# Nanobody replacements against the AusA carrier domain

The target is the carrier domain of the non-reducing polyketide synthase AusA from Penicillium brasilianum.

Target sequence: SSNGDDLRTVQAMLSELLGIPTSEIPASASLADVGVDSLMNTEVLSEIKNRFQVVITKSELTAIEDVGALVQRIFPGR

Starting nanobody, numbered sequentially along the chain: EVQLQASGGGLVQPGGSLRLSCAASGITESIQIMSWYRQAPGKQREVVATILRDGTTNYQDSVEGRFTISRDMAKNTVYLQMNSLKPEDTAVYFCNALVVEDIGKSYWGQGTQVTVSS

Predicted complex (target, then binder):
Amino acid sequence: SSNGDDLRTVQAMLSELLGIPTSEIPASASLADVGVDSLMNTEVLSEIKNRFQVVITKSELTAIEDVGALVQRIFPGR
Amino acid sequence: EVQLQASGGGLVQPGGSLRLSCAASGITESIQIMSWYRQAPGKQREVVATILRDGTTNYQDSVEGRFTISRDMAKNTVYLQMNSLKPEDTAVYFCNALVVEDIGKSYWGQGTQVTVSS
Repeated sequence: SSNGDDLRTVQAMLSELLGIPTSEIPASASLADVGVDSLMNTEVLSEIKNRFQVVITKSELTAIEDVGALVQRIFPGR
Repeated sequence: EVQLQASGGGLVQPGGSLRLSCAASGITESIQIMSWYRQAPGKQREVVATILRDGTTNYQDSVEGRFTISRDMAKNTVYLQMNSLKPEDTAVYFCNALVVEDIGKSYWGQGTQVTVSS
């Protein structure tokens, strides 16, 4: 599977949740910089579970450095 | 703009099968994720199955092994094959498309009722 497709998929989910264009969500952006703060964590984790059936804890999410790392957590070994 | 038309619901006995269809029209090349959701009376809407642009699929634990999501790229149609149906599968089923042109946006089809009853 394409790593670019995985990134685009996660960007689409975040874009909808945050209300910003996918062009503003590059792999190198920190989650905080794109707007995933403590208030958004629960909604982001719920959406990841709903769309991808991946369970990520709040502690794990706060340790994830950037969007690219989130993609790797959702789609490991891809 | 994307439009979704869901169909294929009905009344079936436990252990039976149904196949739901969701035909997409409009700017379908911008669809990133297609999903089936369901909502039982008095319950929150929940995801059942998801198919990604690259063909990767994901399922809710309670339906894995019984339901299969698939698509026909030529017809821009997504299917949900539901086998070994149980009374707890009774719900209104909705298809959803997450579309990105600039900002991600979800589009929903009309619901189709699935009733599993002896």

All structures and binding outcomes here are computed predictions, not measurements.

## L52S, D54R and D102W

With L52S and D54R in CDR2 and D102W in CDR3, predicted affinity falls far below that of the starting design. Originally, binder L52 rests against target T9, F52 and F75, binder D54 forms a salt bridge with target R78, and binder D102 lies against target P21. The variant cannot be placed reliably. Lost hydrophobic bulk and a reversed charge are plausible causes, but their effects cannot be separated.

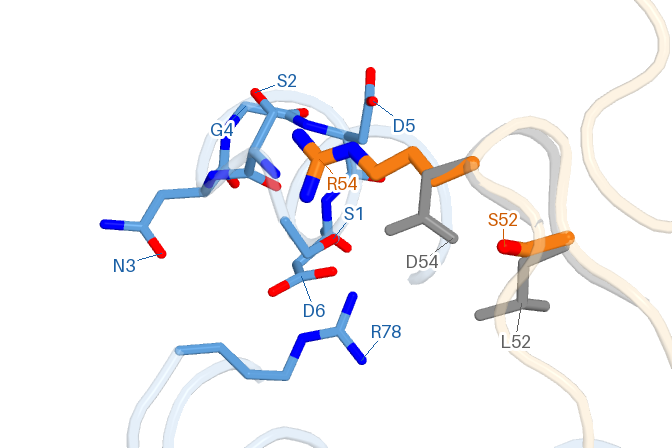
D54R and L52S overlaid on the earlier pose near target D5, D6 and R78, with old side chains gray, new ones orange and target residues blue. Here and below, any dashes link polar atoms that lie close in one sampled model; the text goes by what most predictions agree on, which may be fewer bonds.

## Y59N

Y59N in CDR2 makes the modelled interaction stronger, and this variant becomes the best design so far. Both tyrosine and the smaller asparagine only graze target Q53, so the contacts don't explain the gain.

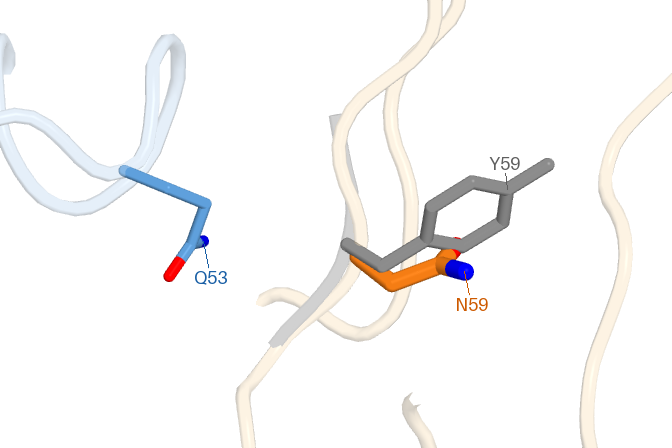
Y59N beside target Q53.

## Q32F, R53D, T56I and N96H

Combining Q32F, R53D, T56I and N96H lowers predicted affinity sharply. In CDR1, F32 keeps glutamine's contact with target A12 and adds target R8, with which binder D53 now forms a salt bridge. However, T56I removes a hydrogen bond to target R78, and binder positions 96 and 98 lose touch with target R51. An attractive new charge pair does not guarantee a better design.

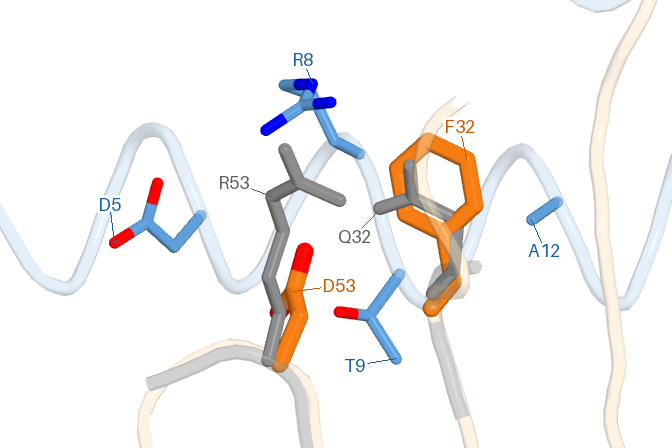
Q32F and R53D near target D5, R8, T9 and A12.

## L98P, I103L and S106D

The CDR3 replacements L98P, I103L and S106D leave the modelled interaction much weaker, with no dependable pose. In the best design so far, binder L98 sits against target A12, E16 and R51, binder I103 covers target G19 to P21, and binder S106 hydrogen-bonds to target E16 and R51. Proline may distort the loop, and aspartate may repel target E16.

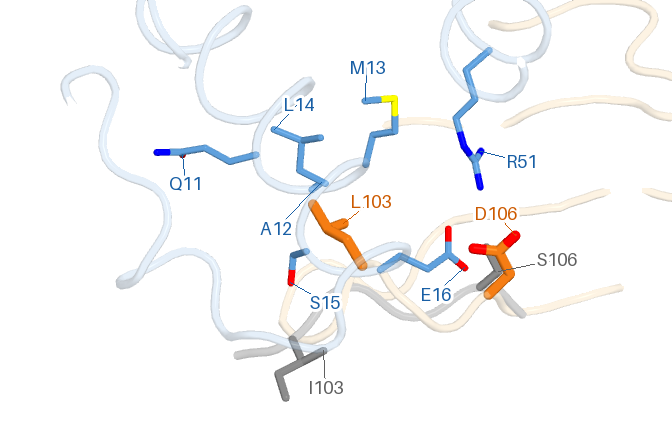
I103L and S106D overlaid on the earlier pose near target S15, E16 and R51.

## D102W

With D102W alone, predicted affinity falls. Tryptophan preserves the contact with target P21 and the backbone hydrogen bond to target T22, while binder L98 gains a contact with target M13. These contacts offer no clear reason for the decline.

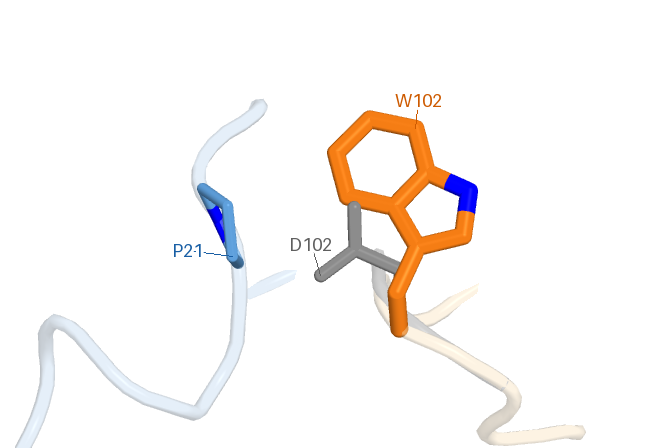
D102W beside target P21.

## Q32L

Q32L weakens the modelled interaction. Glutamine lies against target A12, whereas leucine leans on target R8. Binder I33 and L98 gain contacts, but binder I103 loses target G19. The rearranged packing seems a poor trade in this background.

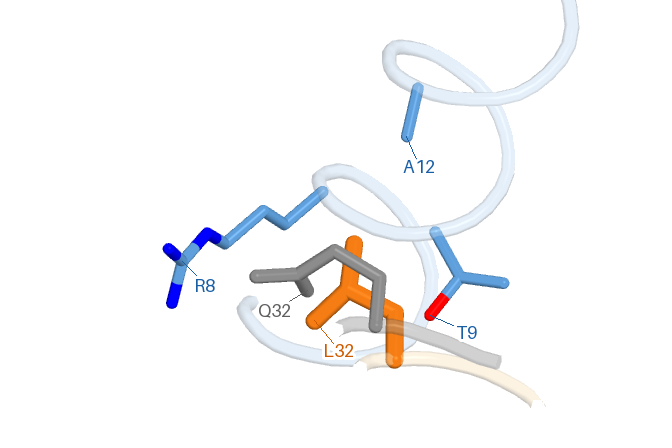
Q32L near target R8, T9 and A12.

## V100E

After V100E in CDR3, predicted affinity falls steeply. Glutamate keeps valine's contacts with target A12 and T22 and adds a hydrogen bond to the latter, but the pose shifts and binder D102 comes off target P21. The longer, charged side chain may not fit here without displacing its neighbours.

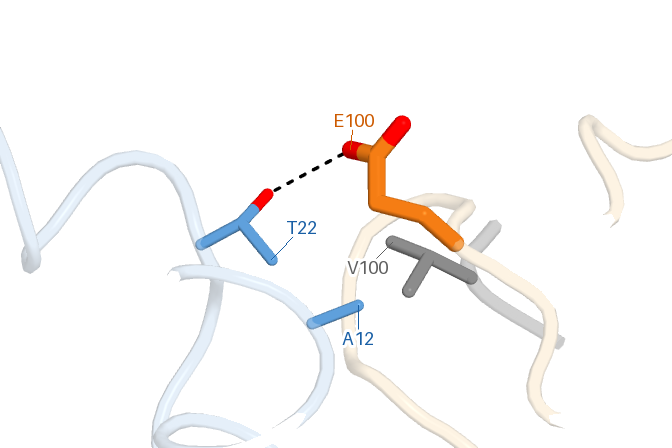
V100E with target A12 and T22.

## T56E, L98V, V100N and I103Y

This variant carries T56E, L98V, V100N and I103Y, and its modelled interaction is far weaker. No trustworthy pose emerges. Beyond replacing the threonine that hydrogen-bonds to target R78, it alters the size or polarity of the CDR3 side chains covering target A12, I20 and T22, which could spoil their fit.

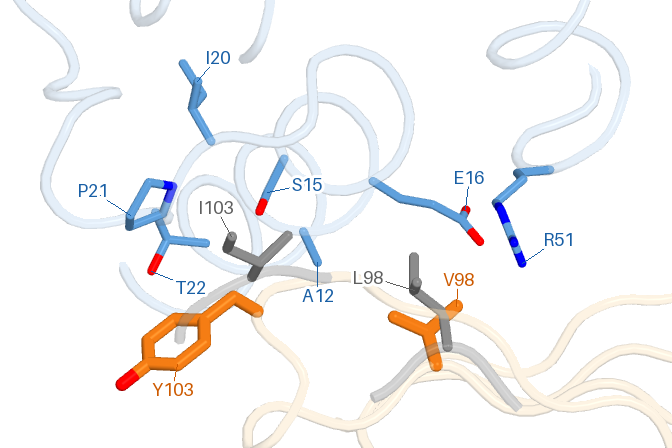
I103Y and L98V overlaid on the earlier pose near target A12, E16, I20 and P21.

## G104Y

G104Y in CDR3 causes a large fall in predicted affinity. The glycine backbone hydrogen-bonds to target S15, and with tyrosine there the binder has no convincing placement. The position probably needs either glycine's small size or its backbone freedom.

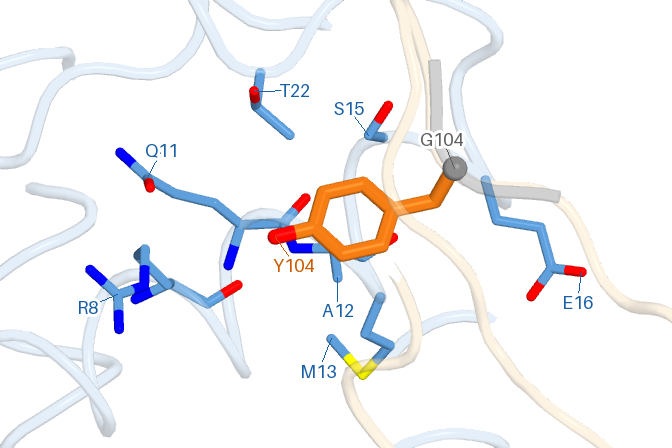
G104Y overlaid on the earlier pose near target A12, S15 and E16.

## Q32N, R53H and D102L

Together, Q32N, R53H and D102L weaken the modelled interaction greatly. Binder N32 still meets target A12, and binder H53 hydrogen-bonds to target D5. Binder L102 stays against target P21 but lacks the backbone bond to target T22. The salt bridge from binder D54 to target R78 also disappears, as does binder N58's contact with target F52. These losses may outweigh the gains.

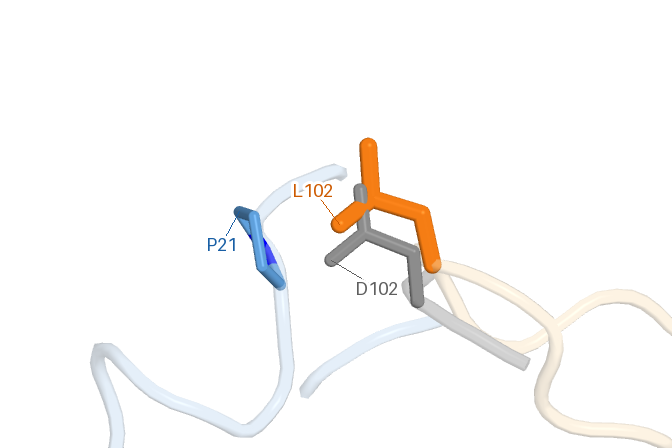
D102L beside target P21.

## R53S

R53S in CDR2 lowers predicted affinity. Arginine sits near target R8, so removing its charge might look helpful, but serine makes no lasting target contact. Why arginine does better is unclear from the contacts.

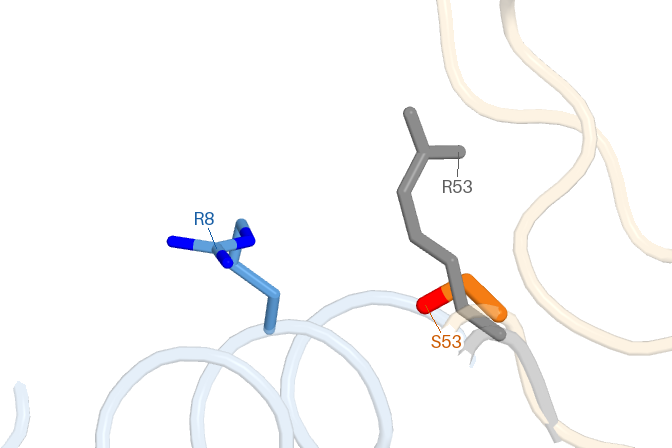
R53S near target R8.

## I33Q, D102Y and K105N

With I33Q, D102Y and K105N, the modelled interaction gets much weaker and the pose becomes uncertain. Beforehand, binder I33 nestles against target T9 and F52, binder D102 meets target P21, and binder K105 only brushes target E16. Polar glutamine may suit its patch poorly, and tyrosine at 102 may share tryptophan's drawback.

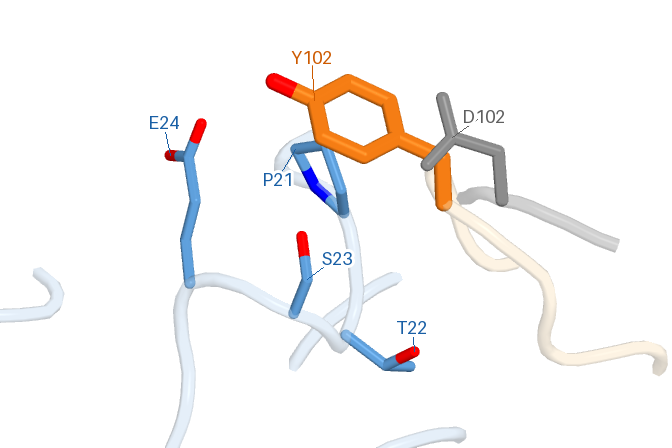
D102Y overlaid on the earlier pose near target P21 to E24.

## Q32L, L52F and V100E

When Q32L, L52F and V100E come together, predicted affinity rises, and all three join Y59N in the best design so far. Binder L32 again trades target A12 for R8, and binder E100 now forms a salt bridge with that arginine. Binder F52 retains leucine's contact with target F75, though not those with target T9 and F52. Elsewhere, binder R53 pairs with target D5, while binder D54 loses its bridge to target R78.

Q32L and V100E each hurt alone, so context matters. The combination may let glutamate reach a charged partner, but L52F is never tested alone and cannot take the credit.

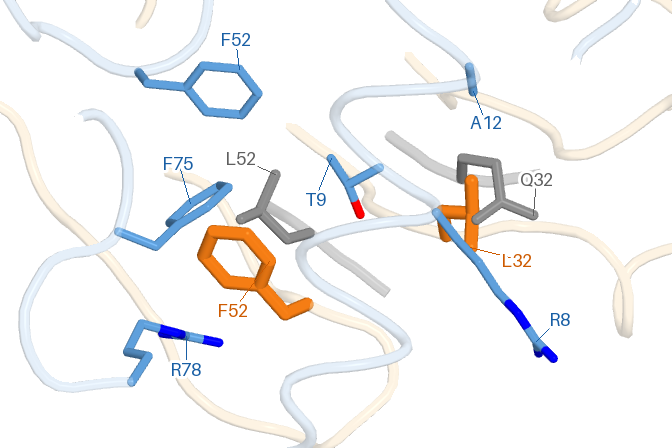
L52F and Q32L near target R8, T9, F52 and F75.

## I33L, D54S, D102G and S106T

Adding I33L, D54S, D102G and S106T strengthens the modelled interaction, and all four carry forward. Binder L33 contacts target R51, where isoleucine met target T9. Binder S54 gives up aspartate's hydrogen bonds to the target's N-terminus. Binder G102 keeps the backbone pairing with target T22 and adds further hydrogen bonding to it, perhaps through greater flexibility. Binder T106 retains a hydroxyl and the bonds to target E16 and R51.

Binder F52 and N58 also gain contacts with target F52. No single replacement is isolated as the cause.

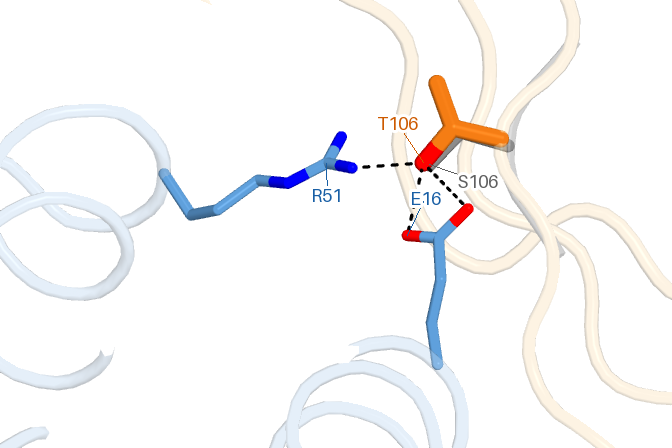
S106T with target E16 and R51.

## G104N

G104N sends predicted affinity far below that of the best design so far. Asparagine touches target A12 and hydrogen-bonds to target S15, but binder E100 loses target A12 and its backbone bond to target R8, and binder L33 leaves target R51. As with tyrosine, adding a side chain here appears to disturb how the loop sits.

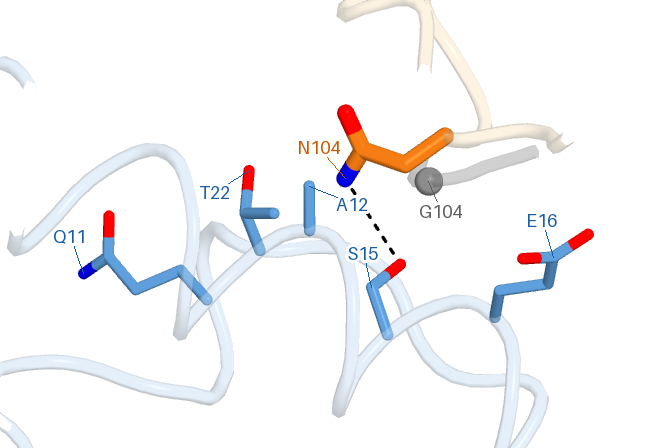
G104N near target A12, S15 and E16.

## T50A, S54T and N58M

The CDR2 set T50A, S54T and N58M gives a weaker modelled interaction. Binder A50 loses threonine's faint contacts with target N50 and R51, while binder T54 reaches target S2 and D5. Binder M58 lies against target F52 and Q53, but lacks asparagine's hydrogen bond to the target F52 backbone. Binder E100 also loses its backbone bond to target R8. The added packing may not repay these polar losses.

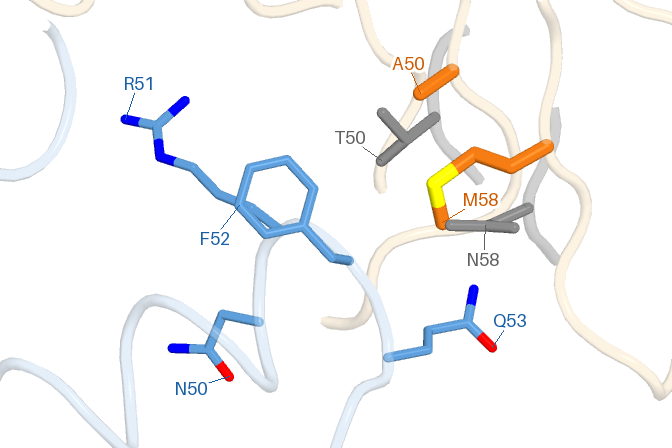
N58M and T50A beside target N50, R51, F52 and Q53.

## S54Y, N58Y, G104T and T106G

With S54Y, N58Y, G104T and T106G, predicted affinity falls heavily, and no reliable complex emerges. The variant adds bulk to CDR2, replaces the side chains that hydrogen-bond to target F52, E16 and R51, and again fills binder position 104. Any of these could contribute.

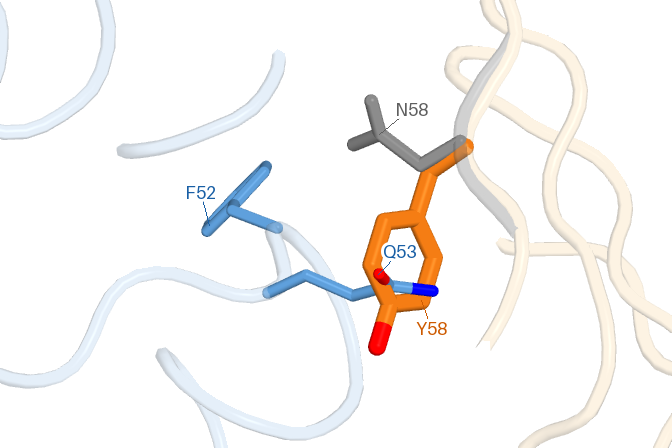
N58Y overlaid on the earlier pose beside target F52 and Q53.

## What this target wants from a binder

The best design overall carries Q32L, I33L, L52F, D54S, Y59N, V100E, D102G and S106T, and its predicted affinity is far above the start's.

Final sequence: EVQLQASGGGLVQPGGSLRLSCAASGITESILLMSWYRQAPGKQREVVATIFRSGTTNNQDSVEGRFTISRDMAKNTVYLQMNSLKPEDTAVYFCNALVEEGIGKTYWGQGTQVTVSS

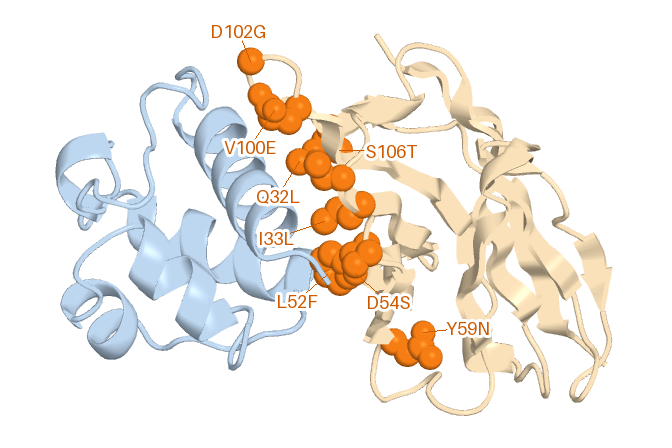
The final complex, with the target pale blue, the binder pale orange and side chains that differ from the start as orange spheres.

The predictions favor hydrophobic side chains at binder positions 32, 33, 98 and 103, covering target R8, T9, A12, I20 and R51, with phenylalanine at binder 52 against target F52 and F75. Glutamate at binder 100 complements target R8, but is favored only in company with Q32L and L52F.

They also favor backbone contact in CDR3, where binder G102 meets target T22 and binder G104 meets target S15, plus a small hydroxyl side chain at binder 106 for target E16 and R51. In CDR2, they support keeping R53 near target D5, N58 bonded to the target F52 backbone, and N59 beside target Q53.

The predictions argue against replacing binder G104, putting bulky residues at binder 102, or shortening binder R53 just to remove a like charge. Extra contacts alone are a poor guide, since several variants gain them while predicted affinity falls.